# Nanobody recognition of a Bdellovibrio copper-binding protein

The target was a four-helix bundle copper-binding protein from an unclassified Bdellovibrio.

Target sequence: MIPNPSQDSDTAKAIKACFSCSRTCLETLQYCLHQKVSKFTGKQLAILQFCADSCQTSAGMMMADISIHHQSCELTFELCTRCAEECERYQDDTVMSRCADECRRCADICRAMAGMTVQISGNGGREATKPARP

Starting nanobody, numbered sequentially along the chain: EVQLLESGGGLVQPGGSLRLSCAASGRTIRDYAMAWFRQAPGKERELVSEIFYSGYIIYADSVKGRFTISRDNSKNTLYLQMNSLKPEDTAVYYCNAERYGYGRWSDYWGQGTLVTVSS

The predicted pose of the binder on its target:
């Protein structure tokens, strides 16, 4: 039997989400750069680029079944979360809102692929100090 | 601050069903990743299922096809429908609400509800 080129169903969804998010971040970056009156900071533009780069790296690692893809997904989760937070500052801008939604979806999936969850110690409403790993 | 209260646990025969509820107060659950964990006697607490902020869902392999996680944002309640229960599903089940933002994790746990699957 010829193996499915994607790993399992969850991994295939993660790869697709990462590529979709990368594309959206790059399109959003171009949208931001073409505004006549700049309302975006250099840091906001940089996070869009780095989020896109990280998504591509994580997707590639998952496709290759490289053992360190859990670690790359942790970074992608962080960058997608920060990218979403920056885009959400522009609530009335539908381009920015769409980017935020894509980044939130990608962050959720990367978190799942990285096995990130709260430490089992049960902090009882306090901040977690380290994500749990599978 | 989010407060979580589980209910719906009890004694059930193998093959039976139970529905767990986790009522949240203080904040809306729509802003959190919501999860069920369980802890069997003498074992470490383990993830059963999680529904993320975006609606993405994962299940532990041992419960796939038998358990269904869901949430009702209007009632601020998380559910776990457990079908085809087996003795190895016996555990205290905990509700968890979790959020990451601005470099920090925040999480809240319920007190747990006991599920016993026995003849």
């Amino acid at each position: 039997m010829i193996p499915n080129p994607s790993q399992d169903s969850d991994t295939a969804k993660a790869i697709k989400a990462c590529f979709s998010c990368s594309r959206t971040c790059l399109e959003t970056l171009q949208y931001c750069l073409h505004q006549k009156v700049s309302k975006f900071t250099g840091k906001q533009l940089a996070i869009l680029q780095f989020c896109a780069d990280s998504c591509q790296t994580s997707a590639g690692m998952m496709m290759a079944d490289i053992s360190i893809h859990h670690q790359s997904c942790e970074l992608t989760f962080e960058l997608c979360t920060r990218c979403a937070e920056e885009c959400e500052r522009y609530q009335d801008d539908t381009v920015m809102s769409r980017c935020a939604d894509e980044c939130r979806r990608c962050a959720d999936i990367c978190r799942a692929m990285a096995g990130m969850t709260v430490q089992i110690s049960g902090n009882g409403g306090r901040e977690a100090t380290k994500p749990a790993r599978p | 601050e989010v407060q979580l209260l589980e209910s719906g646990g009890g004694l059930v025969q193998p093959g039976g069903s139970l529905r767990l509820s986790c009522a949240a107060s203080g904040r809306t659950i729509r802003d959190y990743a919501m999860a069920w964990f369980r802890q069997a006697p003498g074992k470490e607490r383990e993830l059963v299922s999680e529904i993320f902020y975006s609606g993405y869902i994962i299940y532990a392999d041992s419960v796939k096809g038998r358990f269904t996680i869901s949430r009702d944002n209007s009632k601020n309640t998380l559910y776990l429908q457990m079908n085809s229960l087996k003795p190895e599903d016996t555990a205290v089940y905990y509700c968890n609400a979790e959020r990451y933002g601005y470099g920090r994790w925040s999480d809240y746990w319920g007190q747990g509800t006991l599920v016993t699957v026995s003849s």

All structures and binding effects described here were computed, and none was measured.

## Y102P

Y102P, in CDR3, gave a poorer predicted binder than the starting sequence, which served as the working design. Binder Y102 had rested against target E85 and hydrogen-bonded to it through the backbone. The mutant could not be placed reliably on the target. Proline lacks an amide hydrogen and restricts the backbone, so it may have disturbed that bond or the loop's shape.

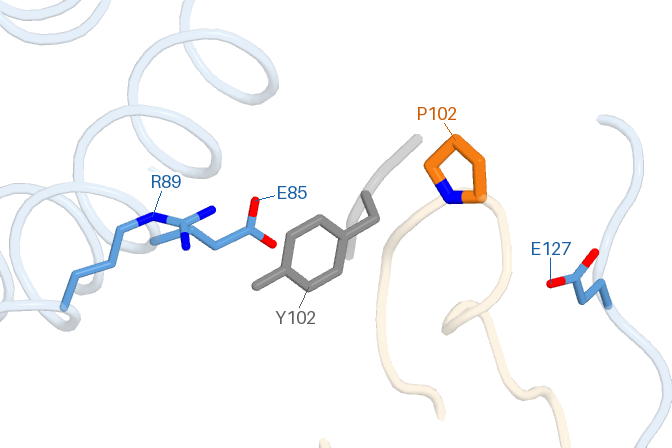
Y102P laid onto the earlier design's pose near target E85, R89 and E127, with the old side chain gray, the new one orange and target residues blue. The close-ups each come from a single predicted structure, whose polar contacts are dashed; the description keeps to bonds found in a majority of the models.

## Y53R + G101S + W105Y

The predicted effect of Y53R + G101S + W105Y was negative. In CDR2, Y53 had lain against target R104, with a backbone hydrogen bond to target D108. In CDR3, G101 had grazed target E85, and W105 had covered target F77, R111 and P131. No dependable complex emerged. An arginine facing another arginine, or a smaller ring at 105, could have been responsible.

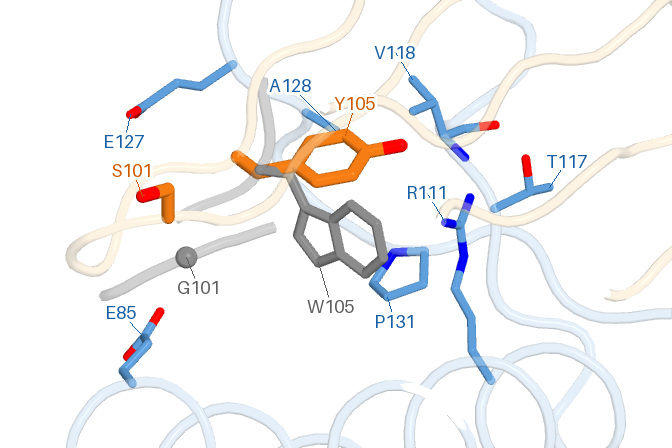
W105Y and G101S laid onto the earlier design's pose, near target E85, R111 and P131.

## F52L

F52L came out behind in the prediction. This CDR2 phenylalanine had spanned target D108, R111 and A112, whereas the leucine design had no well-defined binding mode. A flat ring probably covers this stretch of helix better than a branched side chain.

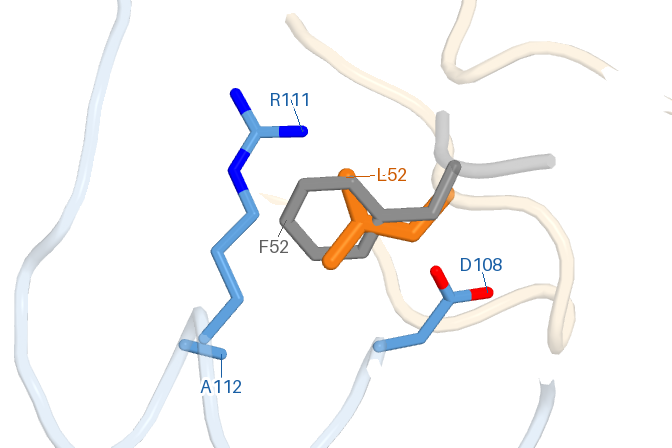
F52L beside target D108, R111 and A112.

## Y56H + Y108L

Y56H + Y108L brought a predicted loss. Y56, in CDR2, had leaned on target I109 and A112, while binder Y108, in CDR3, had no lasting contact. The new complex was uncertain. The smaller, more polar histidine may have suited that nonpolar patch less well, although an indirect effect of Y108L was also possible.

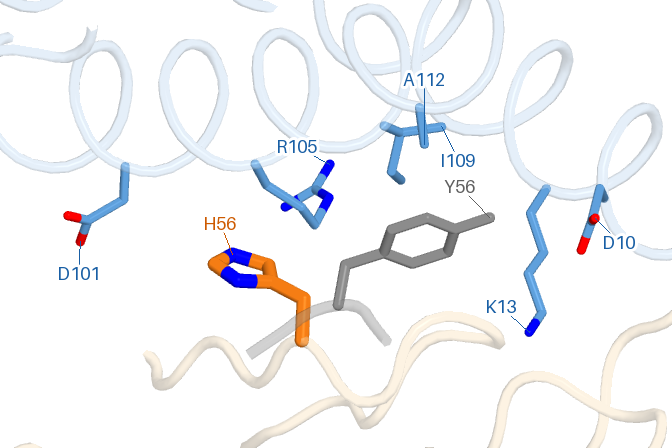
Y56H with target residues including D10, I109 and A112.

## A33G

The A33G design was a poorer predicted binder, and its position on the target was unresolved. A33, in CDR1, had only brushed target R111, too little contact to explain the result. Glycine may have loosened the binder's own structure.

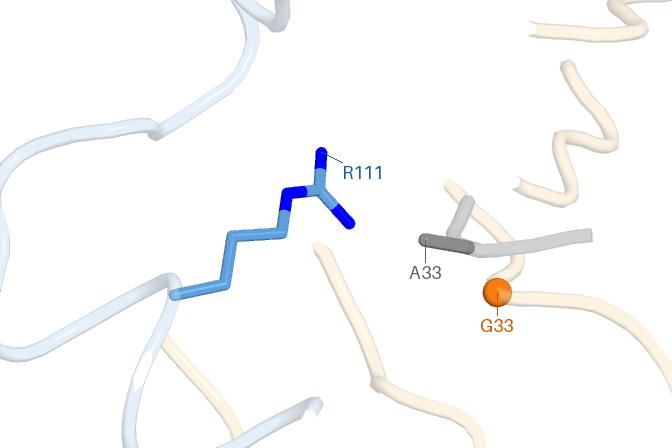
A33G near target R111.

## Y53D + Y102W

For Y53D + Y102W, the predicted effect was negative. The mutations replaced the tyrosines lying against target R104 and E85, respectively, and left no trustworthy docking arrangement. Aspartate might have paired with the arginine, but it gave up a ring and brought negative charge near target D108. Tryptophan added bulk at 102. Neither could be blamed alone.

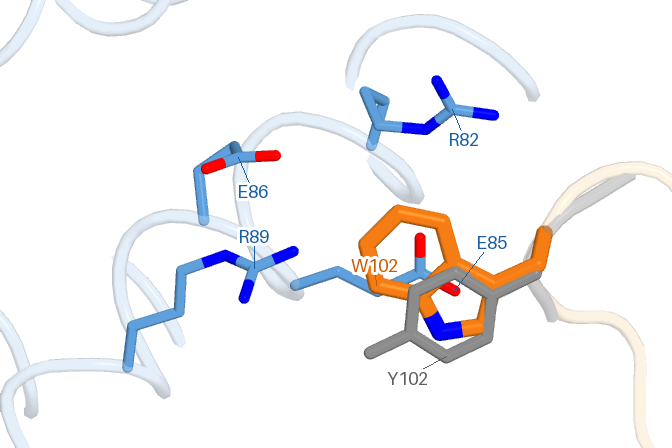
Y102W with target R82, E85, E86 and R89.

## S54G + R104K + D107E

A predicted loss followed S54G + R104K + D107E. In CDR2, S54 had touched target R105 and hydrogen-bonded to target D108 through both backbone and side chain. In CDR3, binder R104 had no stable partner, and D107 lay against target V118. The design did not settle into a credible complex. Glycine removed a bonding hydroxyl and added flexibility, a plausible cost that could not be separated from the other changes.

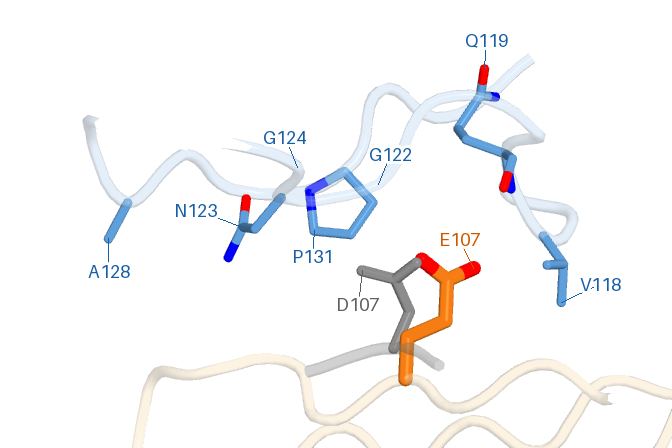
D107E near target loop residues including V118, Q119 and A128.

## Y53F

Y53F came out behind in the prediction, with no reliable placement. Phenylalanine should have been able to preserve both the ring contact with target R104 and the backbone bond to target D108, so the known contacts did not explain the loss of performance. The working design may have been only marginally settled on the target.

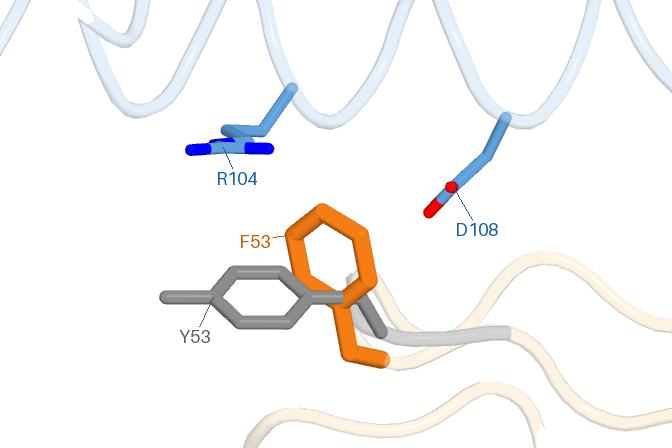
Y53F beside target R104 and D108.

## E98L

E98L produced a large predicted gain and became the working design. In CDR3, E98 had formed a salt bridge with target R111 while also pressing against the nonpolar target V118. Leucine gave up the arginine and kept the valine, and binder F37, N96 and W109 gained contacts with V118 too. Removing a charge from this spot probably let the valine nestle into a largely hydrophobic pocket, which appeared to be worth more than the salt bridge.

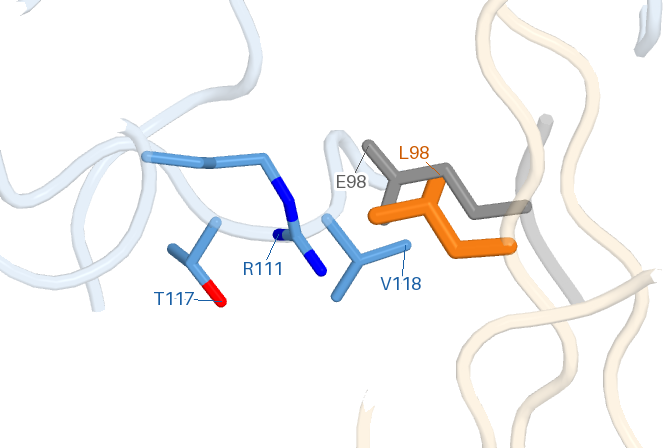
E98L with target R111, T117 and V118.

## Y100R + Y102L + R104W

Y100R + Y102L + R104W made a much poorer predicted binder than the E98L design. In CDR3, Y100 had lain across target F77, E78 and T81 and hydrogen-bonded to E78, Y102 had met target E85, and binder R104 had no regular contact. The resulting pose was unreliable. Losing both aromatic contacts was a likely cause, though the new tryptophan could also have reshaped the loop.

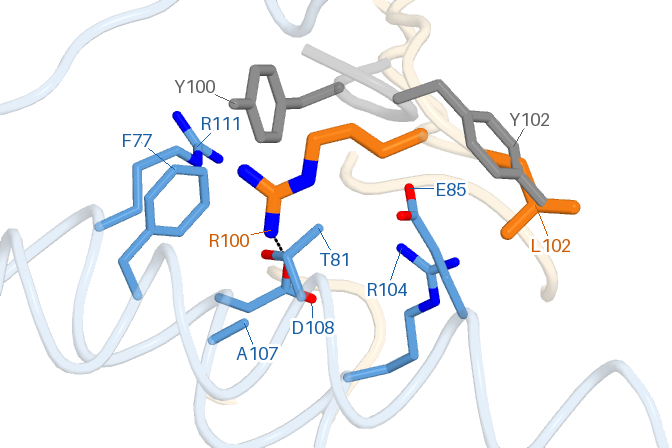
Y100R and Y102L with target residues including F77, T81 and E85.

## S54M + D107N

S54M + D107N came out ahead in the prediction, and both mutations joined E98L in the working design. Methionine lost serine's side-chain hydrogen bond to target D108 but kept the backbone one, and it stretched across target D101, R104, R105 and D108. Its flexible, uncharged chain probably suited the hydrocarbon portions of these charged residues. Where binder D107 had pressed on target V118, asparagine only skimmed that residue and target R126 through T129. The broader contact at 54 and the removal of charge at 107 could each have helped.

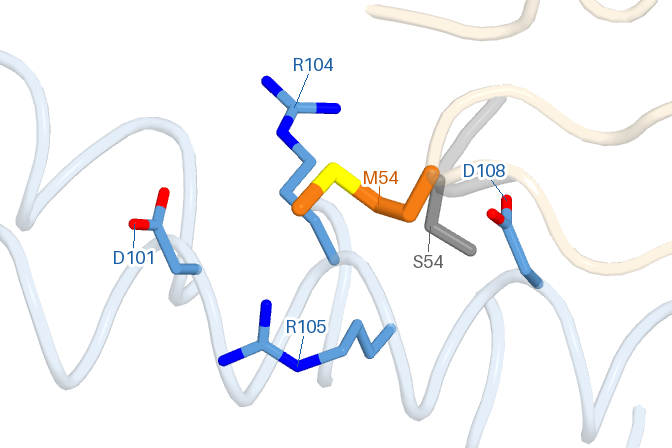
S54M with target D101, R104, R105 and D108.

## M54E

The predicted effect of M54E was strongly negative. Glutamate retained the backbone bond to target D108 and the contacts with target R104 and R105, but it placed a negative charge close to target D101. Repulsion there probably outweighed any attraction to the arginines, a conflict that neither serine nor methionine had faced.

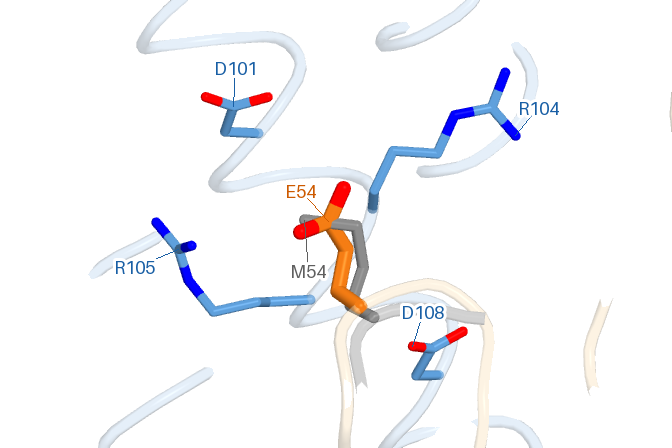
M54E with target D101, R104, R105 and D108.

## L98Y + N107I

L98Y + N107I fell far behind the working design in the prediction. Tyrosine kept the contact with target V118 and also reached target R111, forming a hydrogen bond. Isoleucine settled against target V118 and E127, while binder M54 lost touch with target D101. The added bulk may have crowded the pocket around the valine and shifted the binder, though either mutation could have done so.

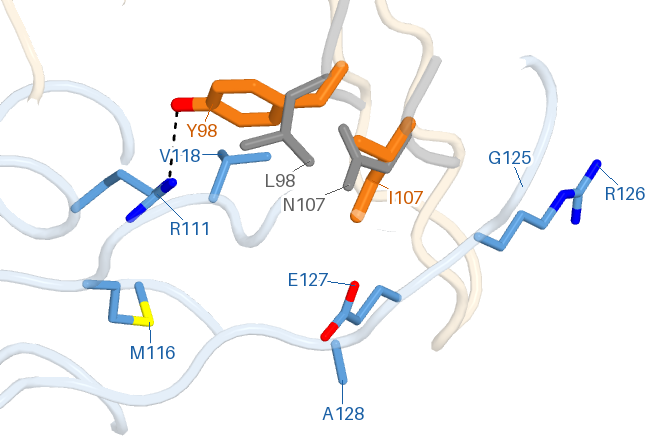
N107I and L98Y with target residues including R111, V118 and E127.

## Y100M

With Y100M, the design was a poorer predicted binder. Methionine still touched target F77 and reached target R111, but it lost tyrosine's contacts with target E78 and T81, including the hydrogen bond to E78. This site seemed to reward a broad ring with a polar tip over a purely nonpolar chain.

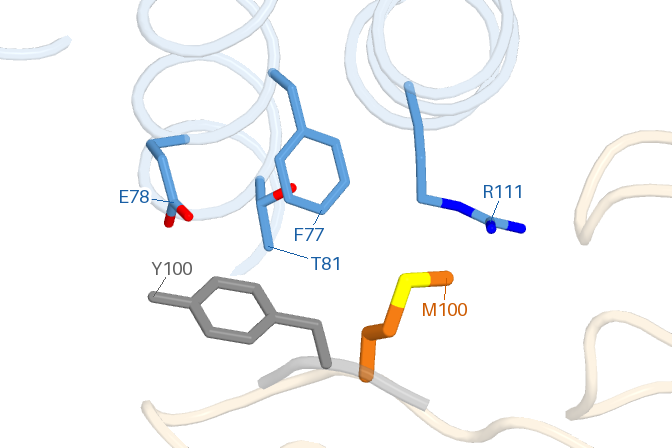
Y100M with target F77, E78, T81 and R111.

## Y56V + Y59F + G101E

A large predicted loss accompanied Y56V + Y59F + G101E. In the working design, Y56 hydrogen-bonded to target D10 and rested on target I109. Y59, also in CDR2, had no persistent contact, and G101 lightly touched target E85. The mutant's binding mode could not be established. Valine could not supply the hydrogen bond, and glutamate at 101 may have been repelled by E85, but these explanations were not tested separately.

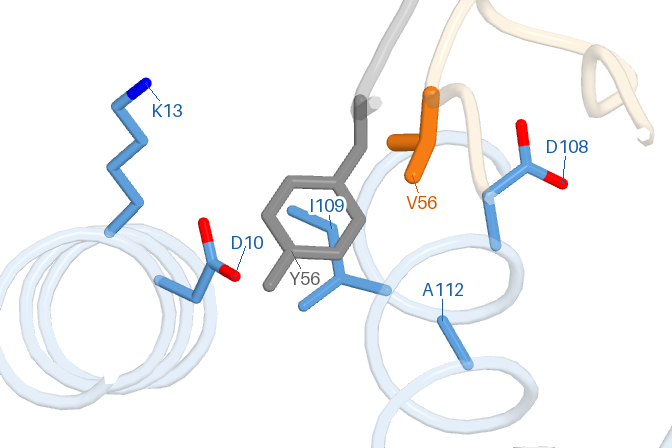
Y56V with target residues including D10, I109 and A112.

## D31P + G101S + Y102F

D31P + G101S + Y102F gave a better predicted binder, and all three mutations were kept. Position 31, in CDR1, had no sustained target contact before or after. S101 grazed target E85 as glycine had, and F102 preserved tyrosine's packing and backbone bond to that residue. These essentially unchanged contacts did not account for the gain. Proline and serine may have steadied their loops, but no single mutation could be credited.

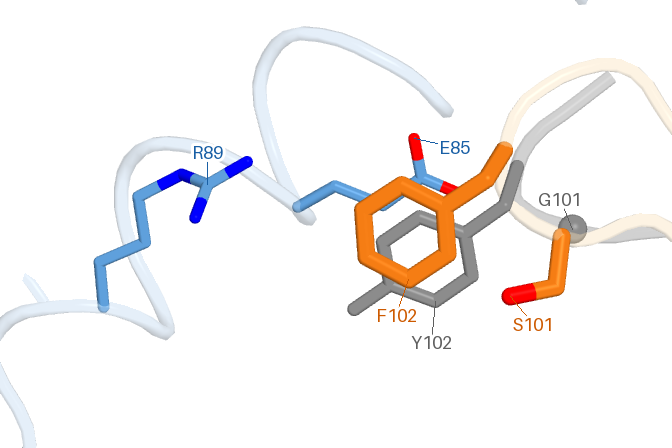
Y102F and G101S near target E85 and R89.

## What the target wants from a binder

The best design carried D31P + S54M + E98L + G101S + Y102F + D107N. It came out far ahead of the start in the prediction, with a confidently modelled interface.

Final sequence: EVQLLESGGGLVQPGGSLRLSCAASGRTIRPYAMAWFRQAPGKERELVSEIFYMGYIIYADSVKGRFTISRDNSKNTLYLQMNSLKPEDTAVYYCNALRYSFGRWSNYWGQGTLVTVSS

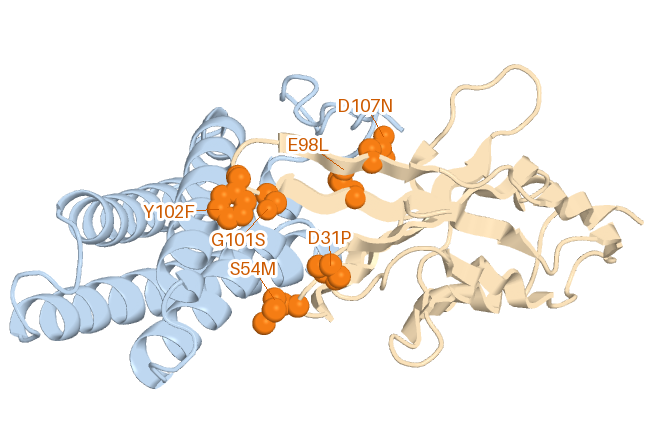
The whole final complex, with the target pale blue, the binder pale orange and side chains that differ from the start as orange spheres.

The predictions favored a nonpolar pocket for target V118, lined by binder F37, L98 and W109, with neutral N107 alongside. Leucine at 98 gave the clearest single benefit. Target R111 still had a salt-bridge partner in binder E50, and designs that also engaged it from position 98 fared worse.

Along the target helix from D101 to A112, the predictions favored aromatic F52, Y53 and Y56, a long uncharged side chain at 54, and backbone hydrogen bonds from positions 53 and 54 to target D108. In CDR3, they favored Y100 against target F77, E78 and T81, a phenylalanine or tyrosine at 102 against target E85, and retention of W105 over target F77 and R111.

The changes to avoid, by the same predictions, were negative charge at 54 or 98, proline at 102, glycine at 33, and replacement of F52, Y53 or Y100. Evidence against smaller residues at 56 and 105, or bulkier ones at 98 and 107, was less direct, because those mutations came only in combination.